# Editing a nanobody against a WYL domain-containing protein

Target, a WYL domain-containing protein from Acidobacteriota: MENFRQFEAGPDPFGRTWKVYFKWLQTAISLRHSDTVDVKFELRDDGTRMEKTIAMPHVDLLELSRKAGRPLTDAWCSRLAASHLKHLIETAEDLEKDLVTVSPEDLARYDAQFEEALHSARSH

Starting nanobody, numbered sequentially along the chain: QLQLVESGGGLVQAGGSMRLSCAASRNIINDLAGWHRQAPGKQRELVAKIYLTDTYYADSVKGRFTISRDNTKNTVYLQMNSLKVEDTAVYYCAAREARSIAIYWGQGTQVTVSS

Structure prediction before any mutation:
Amino acid sequence: MENFRQFEAGPDPFGRTWKVYFKWLQTAISLRHSDTVDVKFELRDDGTRMEKTIAMPHVDLLELSRKAGRPLTDAWCSRLAASHLKHLIETAEDLEKDLVTVSPEDLARYDAQFEEALHSARSH
Amino acid sequence: QLQLVESGGGLVQAGGSMRLSCAASRNIINDLAGWHRQAPGKQRELVAKIYLTDTYYADSVKGRFTISRDNTKNTVYLQMNSLKVEDTAVYYCAAREARSIAIYWGQGTQVTVSS
């Protein structure tokens, strides 16, 4: 996902599409038991507004950064978070929660998808 | 919180009929409710949905399946007629609250159509 600042997610399982707007990223490096990078989004659908926070454990981001050779940047973290939110909306997983933590397996999968998109764009 | 419990699944011969029920833990009269199914090795797909009096059916089930509800029992039904082997799947009840993104799912009930 290239544009994490504004995108559409859906259709969800009932055919609903949401407009998603990036709000902020907070790096909570020194919090006990929850050292995460948190990204907040606002979701809109015809008069309904809601917020979701996507949390990514900092240790998992560091490990993926090391393994994949990616600099750990705010933009990279925000793209990972946006990809997960899009997945949640389209599959209807964890939508009752205000804060959702991403698994390391999902982080790696989203990063790999970014590489595939770059290859496709360069291949004509 | 909304809890959904499916019942009525089982084994049925092709050409047969079966009715699934979905009991909700609260009144869902103003919610979007529906049935999805997932066959082995396939993605979960919408089968039918109902909102107030409006209904929708996937093309693969139109004319054979009917979604309905009984608001006095907080229950949504799926009547399945002229069943085909390709209807074999786990069937899930789902509901979406008005003015919310949240979607609630039942545990699923197996429907197996034998030839």

Nothing here comes from an experiment: all structures and effects on binding are computed predictions.

## Round 1: K49I and R99Q

Binder K49 in CDR2 becomes isoleucine and R99 in CDR3 becomes glutamine, removing two positive charges. The starting design has no reliable placement on the target, so neither old residue has known contacts.

The pair ranks worse than the start, which remains the running best. The variant cannot be placed reliably either, and the two edits cannot be judged separately.

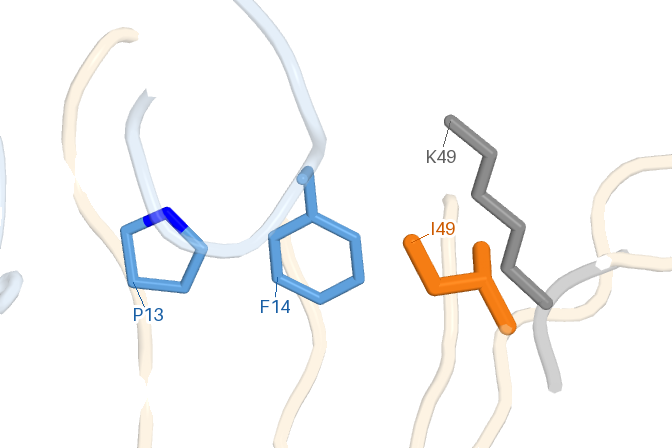
Binder edit K49I, with the old side chain in gray, the new one in orange, and target P13 and F14 in blue. These views use one predicted model apiece and draw its polar contacts as dashes; some don't hold up in repeat predictions, and the text doesn't count them.

## Round 2: A102W

The binder's small A102 in CDR3, its contacts unknown, becomes a bulky tryptophan. Predicted affinity decreases, and the edit is dropped. The pose is still uncertain, leaving no contacts to explain the loss.

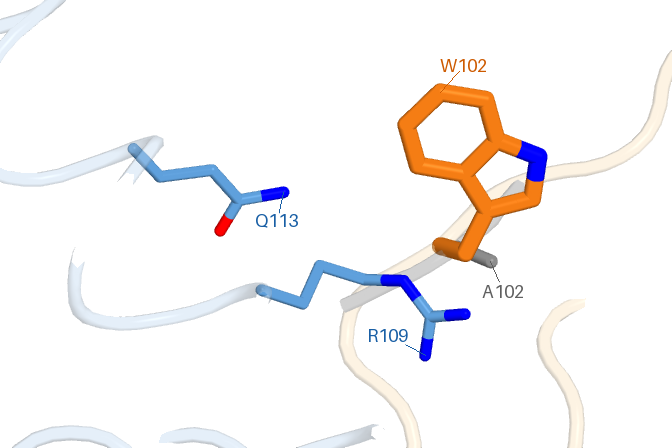
A102W with target R109 and Q113, the old binder superimposed on the new pose.

## Round 3: R96Y

A neutral aromatic tyrosine replaces binder R96, a CDR3 residue with no assignable partners. This variant underperforms the start in silico and is set aside. Trading the charge for a ring does not settle how the nanobody sits.

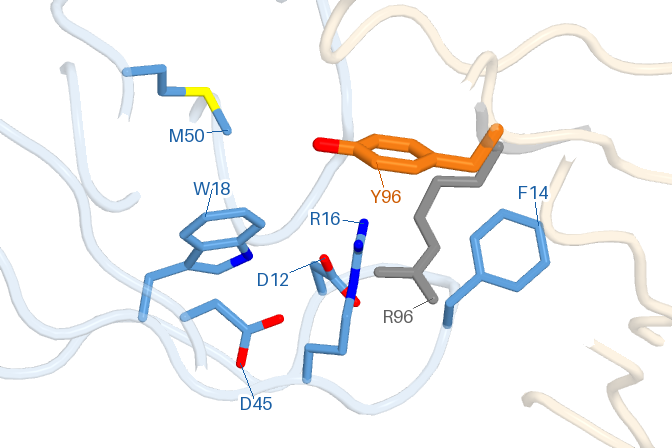
R96Y shown with target D12, F14, R16 and W18.

## Round 4: A95W

Binder A95, also in CDR3 and without known contacts, grows into tryptophan. The edit is predicted to weaken binding, so alanine stays. With the placement unresolved, the cause is unclear.

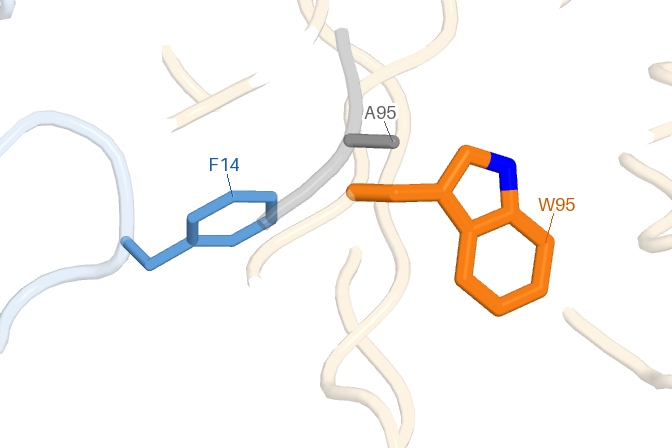
A95W shown with target F14.

## Round 5: R96H

Binder R96, its partners still undefined, becomes histidine, a compact and mostly neutral ring. The design ranks worse than the start and is discarded. No dependable pose emerges to suggest why.

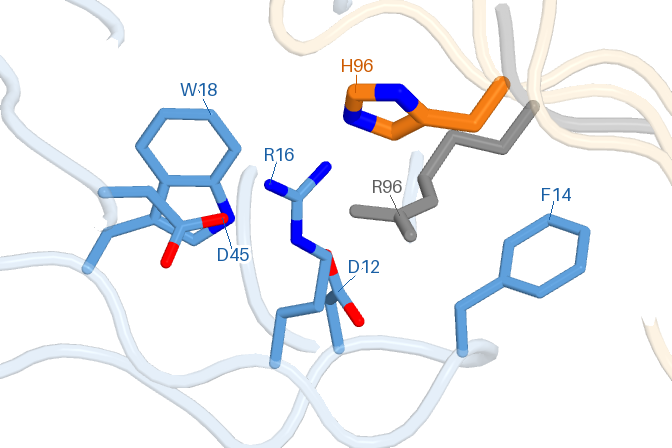
R96H shown with target D12, F14, R16 and W18.

## Round 6: I101F

Phenylalanine replaces binder I101 in CDR3, exchanging a branched hydrophobic side chain of unknown contacts for a flat one. Predicted affinity decreases, and isoleucine is retained. The modelled complex is too uncertain to interpret.

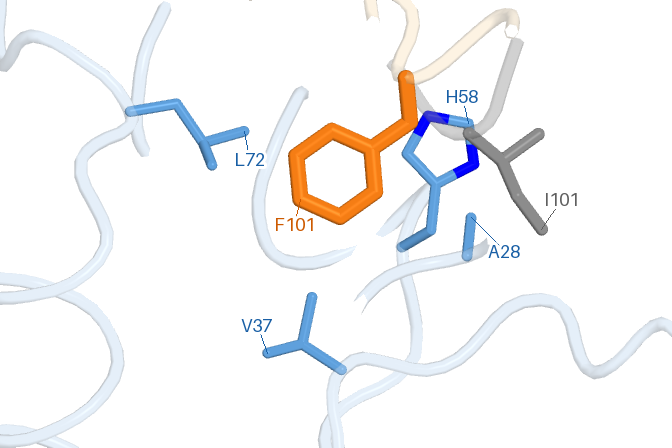
I101F with target A28, V37, H58 and L72, the old binder superimposed on the new pose.

## Round 7: R96W

Tryptophan, the largest aromatic residue, takes the place of binder R96 in the still unplaced starting design. The variant underperforms in silico, leaving the start as the running best. It too yields no trustworthy contacts.

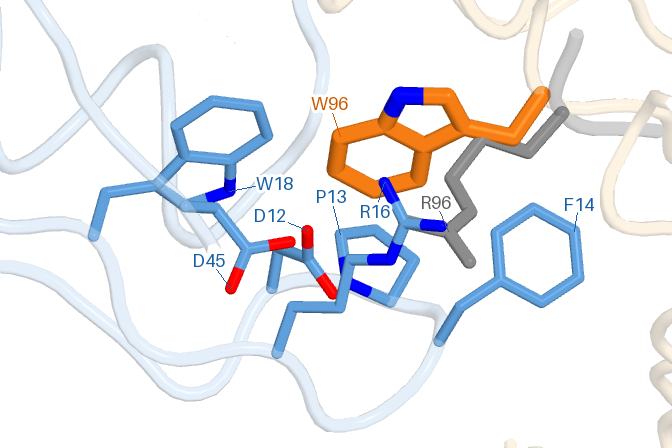
R96W shown with target D12, P13, F14 and R16.

## Round 8: R96Q

Binder R96, without established contacts, becomes glutamine, a neutral and flexible amide. Predicted affinity increases greatly, and this design becomes the running best.

The nanobody now takes a well-defined pose. Q96 hydrogen-bonds to target D12 and R16 and rests against target F14 and R16, all loop residues. An amide can both donate and accept hydrogen bonds, which suits a site holding an acid and a base, whereas arginine would probably be repelled by target R16. Losing the charge seems insufficient, since tyrosine, histidine and tryptophan do not help; glutamine's slim, polar shape likely matters too.

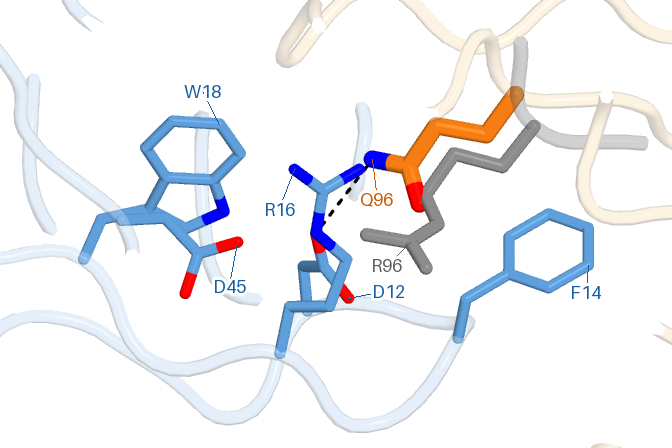
R96Q shown with target D12, F14, R16 and W18.

## Round 9: L32W and A94Y

Binder L32 in CDR1 becomes tryptophan and A94 in CDR3 becomes tyrosine. Both old side chains lie against target F14.

The pair ranks far worse than the running best and is dropped. The pose becomes unreliable again. Two large rings may crowd the space that target F14 occupies, though either edit alone could be responsible.

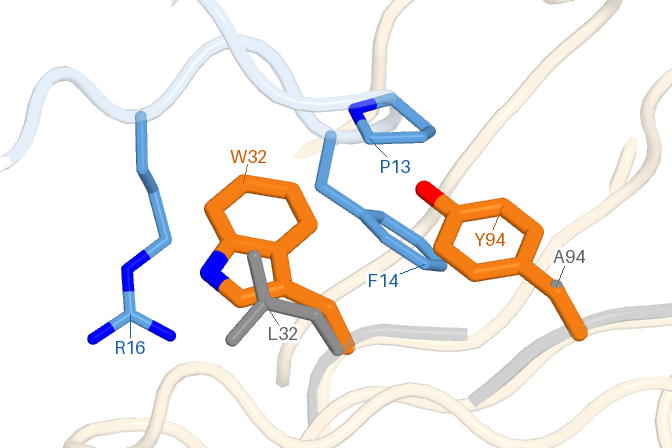
L32W and A94Y with target P13, F14 and R16, the variant superimposed on the earlier pose.

## Round 10: K49W

Binder K49, which touches target F14 and hydrogen-bonds to its backbone, becomes tryptophan. The edit is predicted to weaken binding sharply, so lysine stays.

The nanobody no longer has a dependable placement. A plausible cause is that the rigid double ring does not fit beside target F14, where a flexible lysine does.

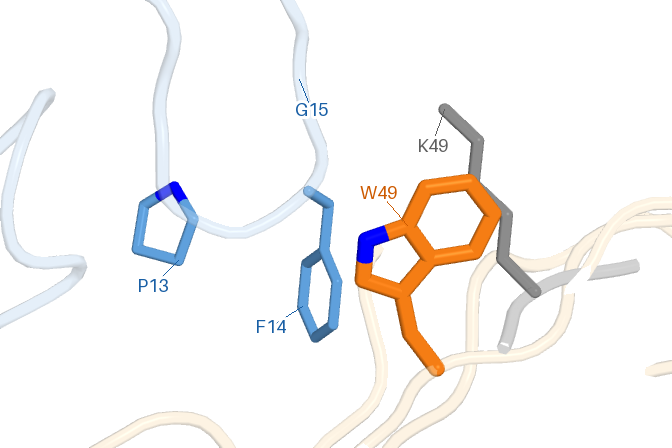
K49W shown with target P13, F14 and G15.

## Round 11: K49F

Phenylalanine now replaces binder K49, with its contact and backbone hydrogen bond to target F14. Predicted affinity is about unchanged, and the running best keeps lysine.

F49 still sits against target F14 but lacks the hydrogen bond. Elsewhere, binder S100 loses touch with target M50, and binder A102 with target E96. Aromatic packing may offset these losses. The hydrogen bond thus looks dispensable, which points to size or shape as tryptophan's problem.

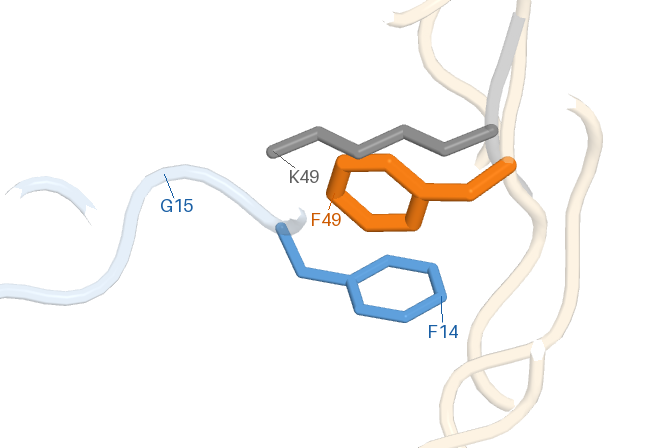
K49F shown with target F14 and G15.

## Round 12: L32I and Y104K

Binder L32, which contacts target F14, becomes isoleucine. Binder Y104 in CDR3, which leans on target E96, becomes lysine. Together they outperform the running best in silico, and both are carried forward.

I32 keeps the contact with target F14, while K104 has no consistent partner. Binder L46 now reaches target F14 and binder A102 meets target L95; binder S100 and W105 part from target M50 and A92, respectively. A modest repacking of the hydrophobic surfaces may explain the gain, but neither edit can be credited alone.

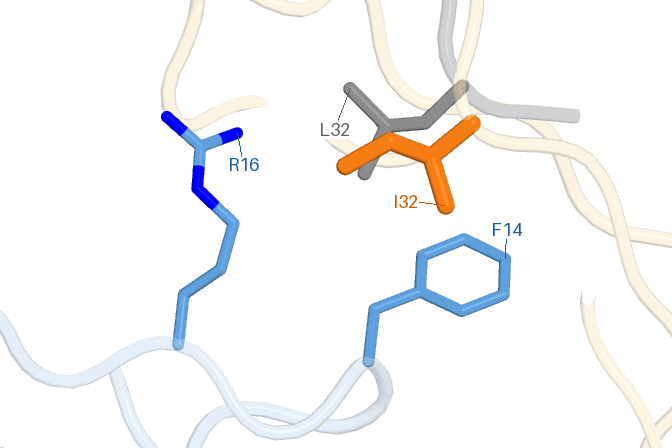
L32I shown with target F14 and R16.

## Round 13: Q96Y and I101D

Tyrosine replaces binder Q96, which hydrogen-bonds to target D12 and R16 and lies along F14 and R16. Aspartate replaces binder I101, which nestles among target W18, M50, I89 and L95.

Predicted affinity decreases steeply, and neither edit is kept. The complex loses its clear arrangement. Both edits are suspect: tyrosine probably disrupts the amide's hydrogen bonds, and burying aspartate in a hydrophobic patch would strip water from a charge with little in return.

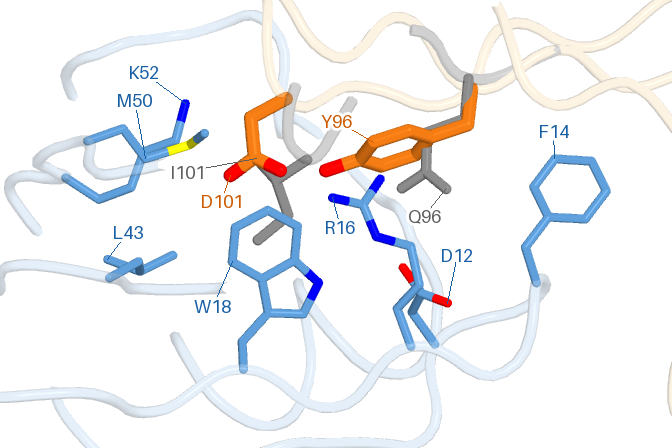
Q96Y and I101D with target D12, F14, R16, W18 and M50, the variant superimposed on the earlier pose.

## Round 14: S100G

Binder S100 in CDR3, whose backbone hydrogen-bonds to target R16, becomes glycine. The design ranks better and takes over as the running best.

G100 makes the same backbone bond, so the contacts do not explain the gain. Glycine allows backbone angles that are unfavorable for serine and might ease strain in the loop, but that is conjecture.

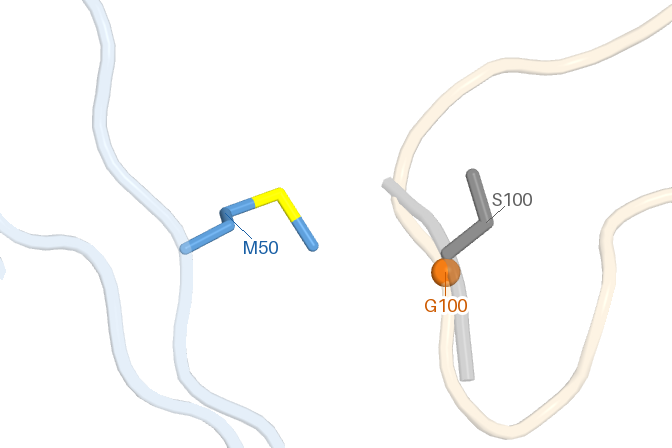
S100G shown with target M50.

## Round 15: I32E and Q96R

Binder I32, now touching target F14 and R16, becomes glutamate. Binder Q96, the hydrogen-bond partner of target D12 and R16, returns to arginine. The pair is predicted to weaken binding and is not adopted.

Both new residues contact target F14. E32 forms a salt bridge with target R16, and R96 forms one with target D12. However, R96 also brings its positive charge close to target R16, and the backbone of binder E97 loses its hydrogen bond to that residue. The repulsion and the lost bond may outweigh the salt bridges, although the share of each edit is unknown.

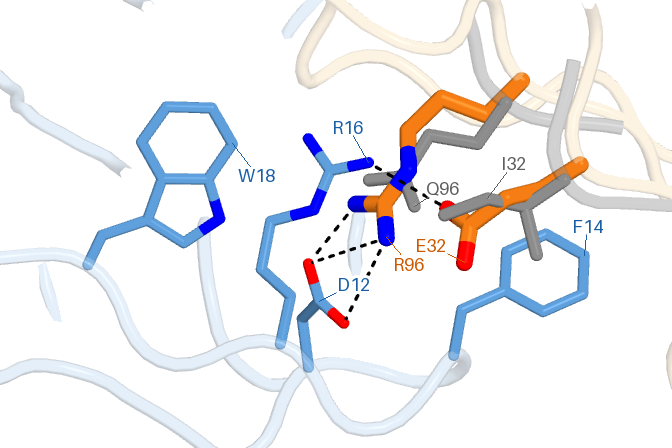
I32E and Q96R shown with target D12, F14, R16 and W18.

## Round 16: A33I and A98D

Binder A33 in CDR1, which only grazes target F14, becomes isoleucine. Binder A98 in CDR3, hydrogen-bonded through its backbone to target R16, becomes aspartate. The variant ranks about level with the running best, and both alanines stay.

I33 remains at the fringe of target F14, and D98 keeps the backbone bond without adding a salt bridge. Apparently neither new side chain engages the target enough to matter.

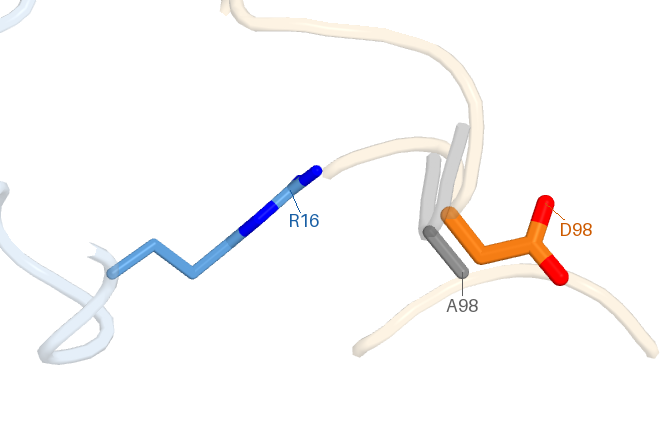
A98D shown with target R16.

## Round 17: Q96W

Tryptophan replaces binder Q96, which hydrogen-bonds to target D12 and R16 and presses against F14 and R16. The variant underperforms by a wide margin in silico, so glutamine is retained.

No reliable pose remains. The bulky ring probably cannot reproduce the amide's link between the two charged target residues, in keeping with the other rings tried here.

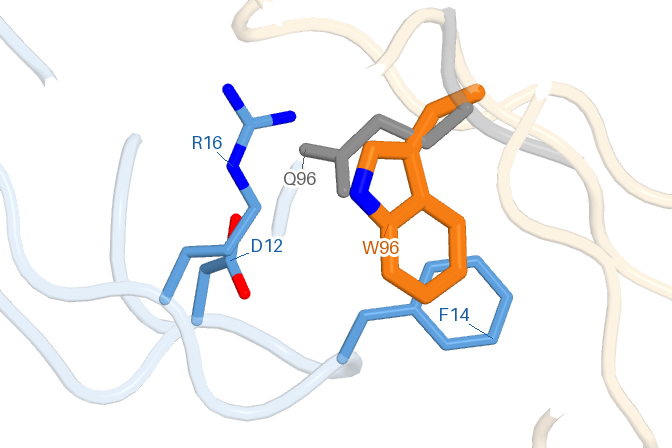
Q96W with target D12, F14 and R16, the variant superimposed on the earlier pose.

## The resulting design: L32I, R96Q, S100G and Y104K

The overall best is the design from round 14. It ranks far better than the start, and its interface is predicted with confidence.

Final sequence: QLQLVESGGGLVQAGGSMRLSCAASRNIINDIAGWHRQAPGKQRELVAKIYLTDTYYADSVKGRFTISRDNTKNTVYLQMNSLKVEDTAVYYCAAQEARGIAIKWGQGTQVTVSS

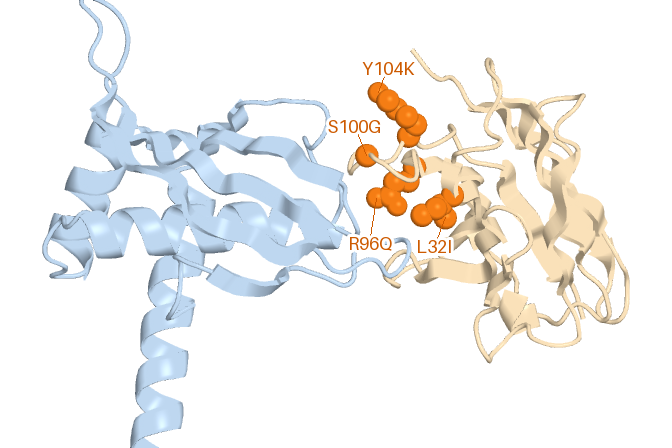
The whole final complex, with the target in pale blue, the binder in pale orange, and the side chains that differ from the start as orange spheres.

## What this target wants from a binder

The predictions favor a binder that grips the target loop from D12 to R16. The clearest preference is glutamine at binder position 96, a slim, neutral amide that hydrogen-bonds to both target D12 and R16. The backbones of binder E97, A98 and G100 also hold target R16, and glycine is favored over serine at 100.

Target F14 is enclosed by binder I32, H36, L46, K49, A94, Q96 and I103, with H36 and K49 hydrogen-bonding to the backbone of target P13 and F14, respectively. Binder I103 and W105 cover target P13. The favored designs keep a medium aliphatic side chain at 32 and a small one at 94, while 49 accepts lysine or phenylalanine.

A further hydrophobic patch, target W18, M50, I89 and L95, receives the isoleucine at binder 101, with binder A102 against target L95 and I103 against target A92.

The predictions argue against rings or arginine at binder 96 and tryptophan at 49. On the evidence of paired edits only, they also discourage large aromatics at 32 and 94 and an acid at 101. Tryptophan at 95 or 102 and phenylalanine at 101 rank worse as well, though only in designs with uncertain poses. Overall, the predictions favor a close fit and well-matched hydrogen bonds over added bulk or salt bridges that bring like charges together.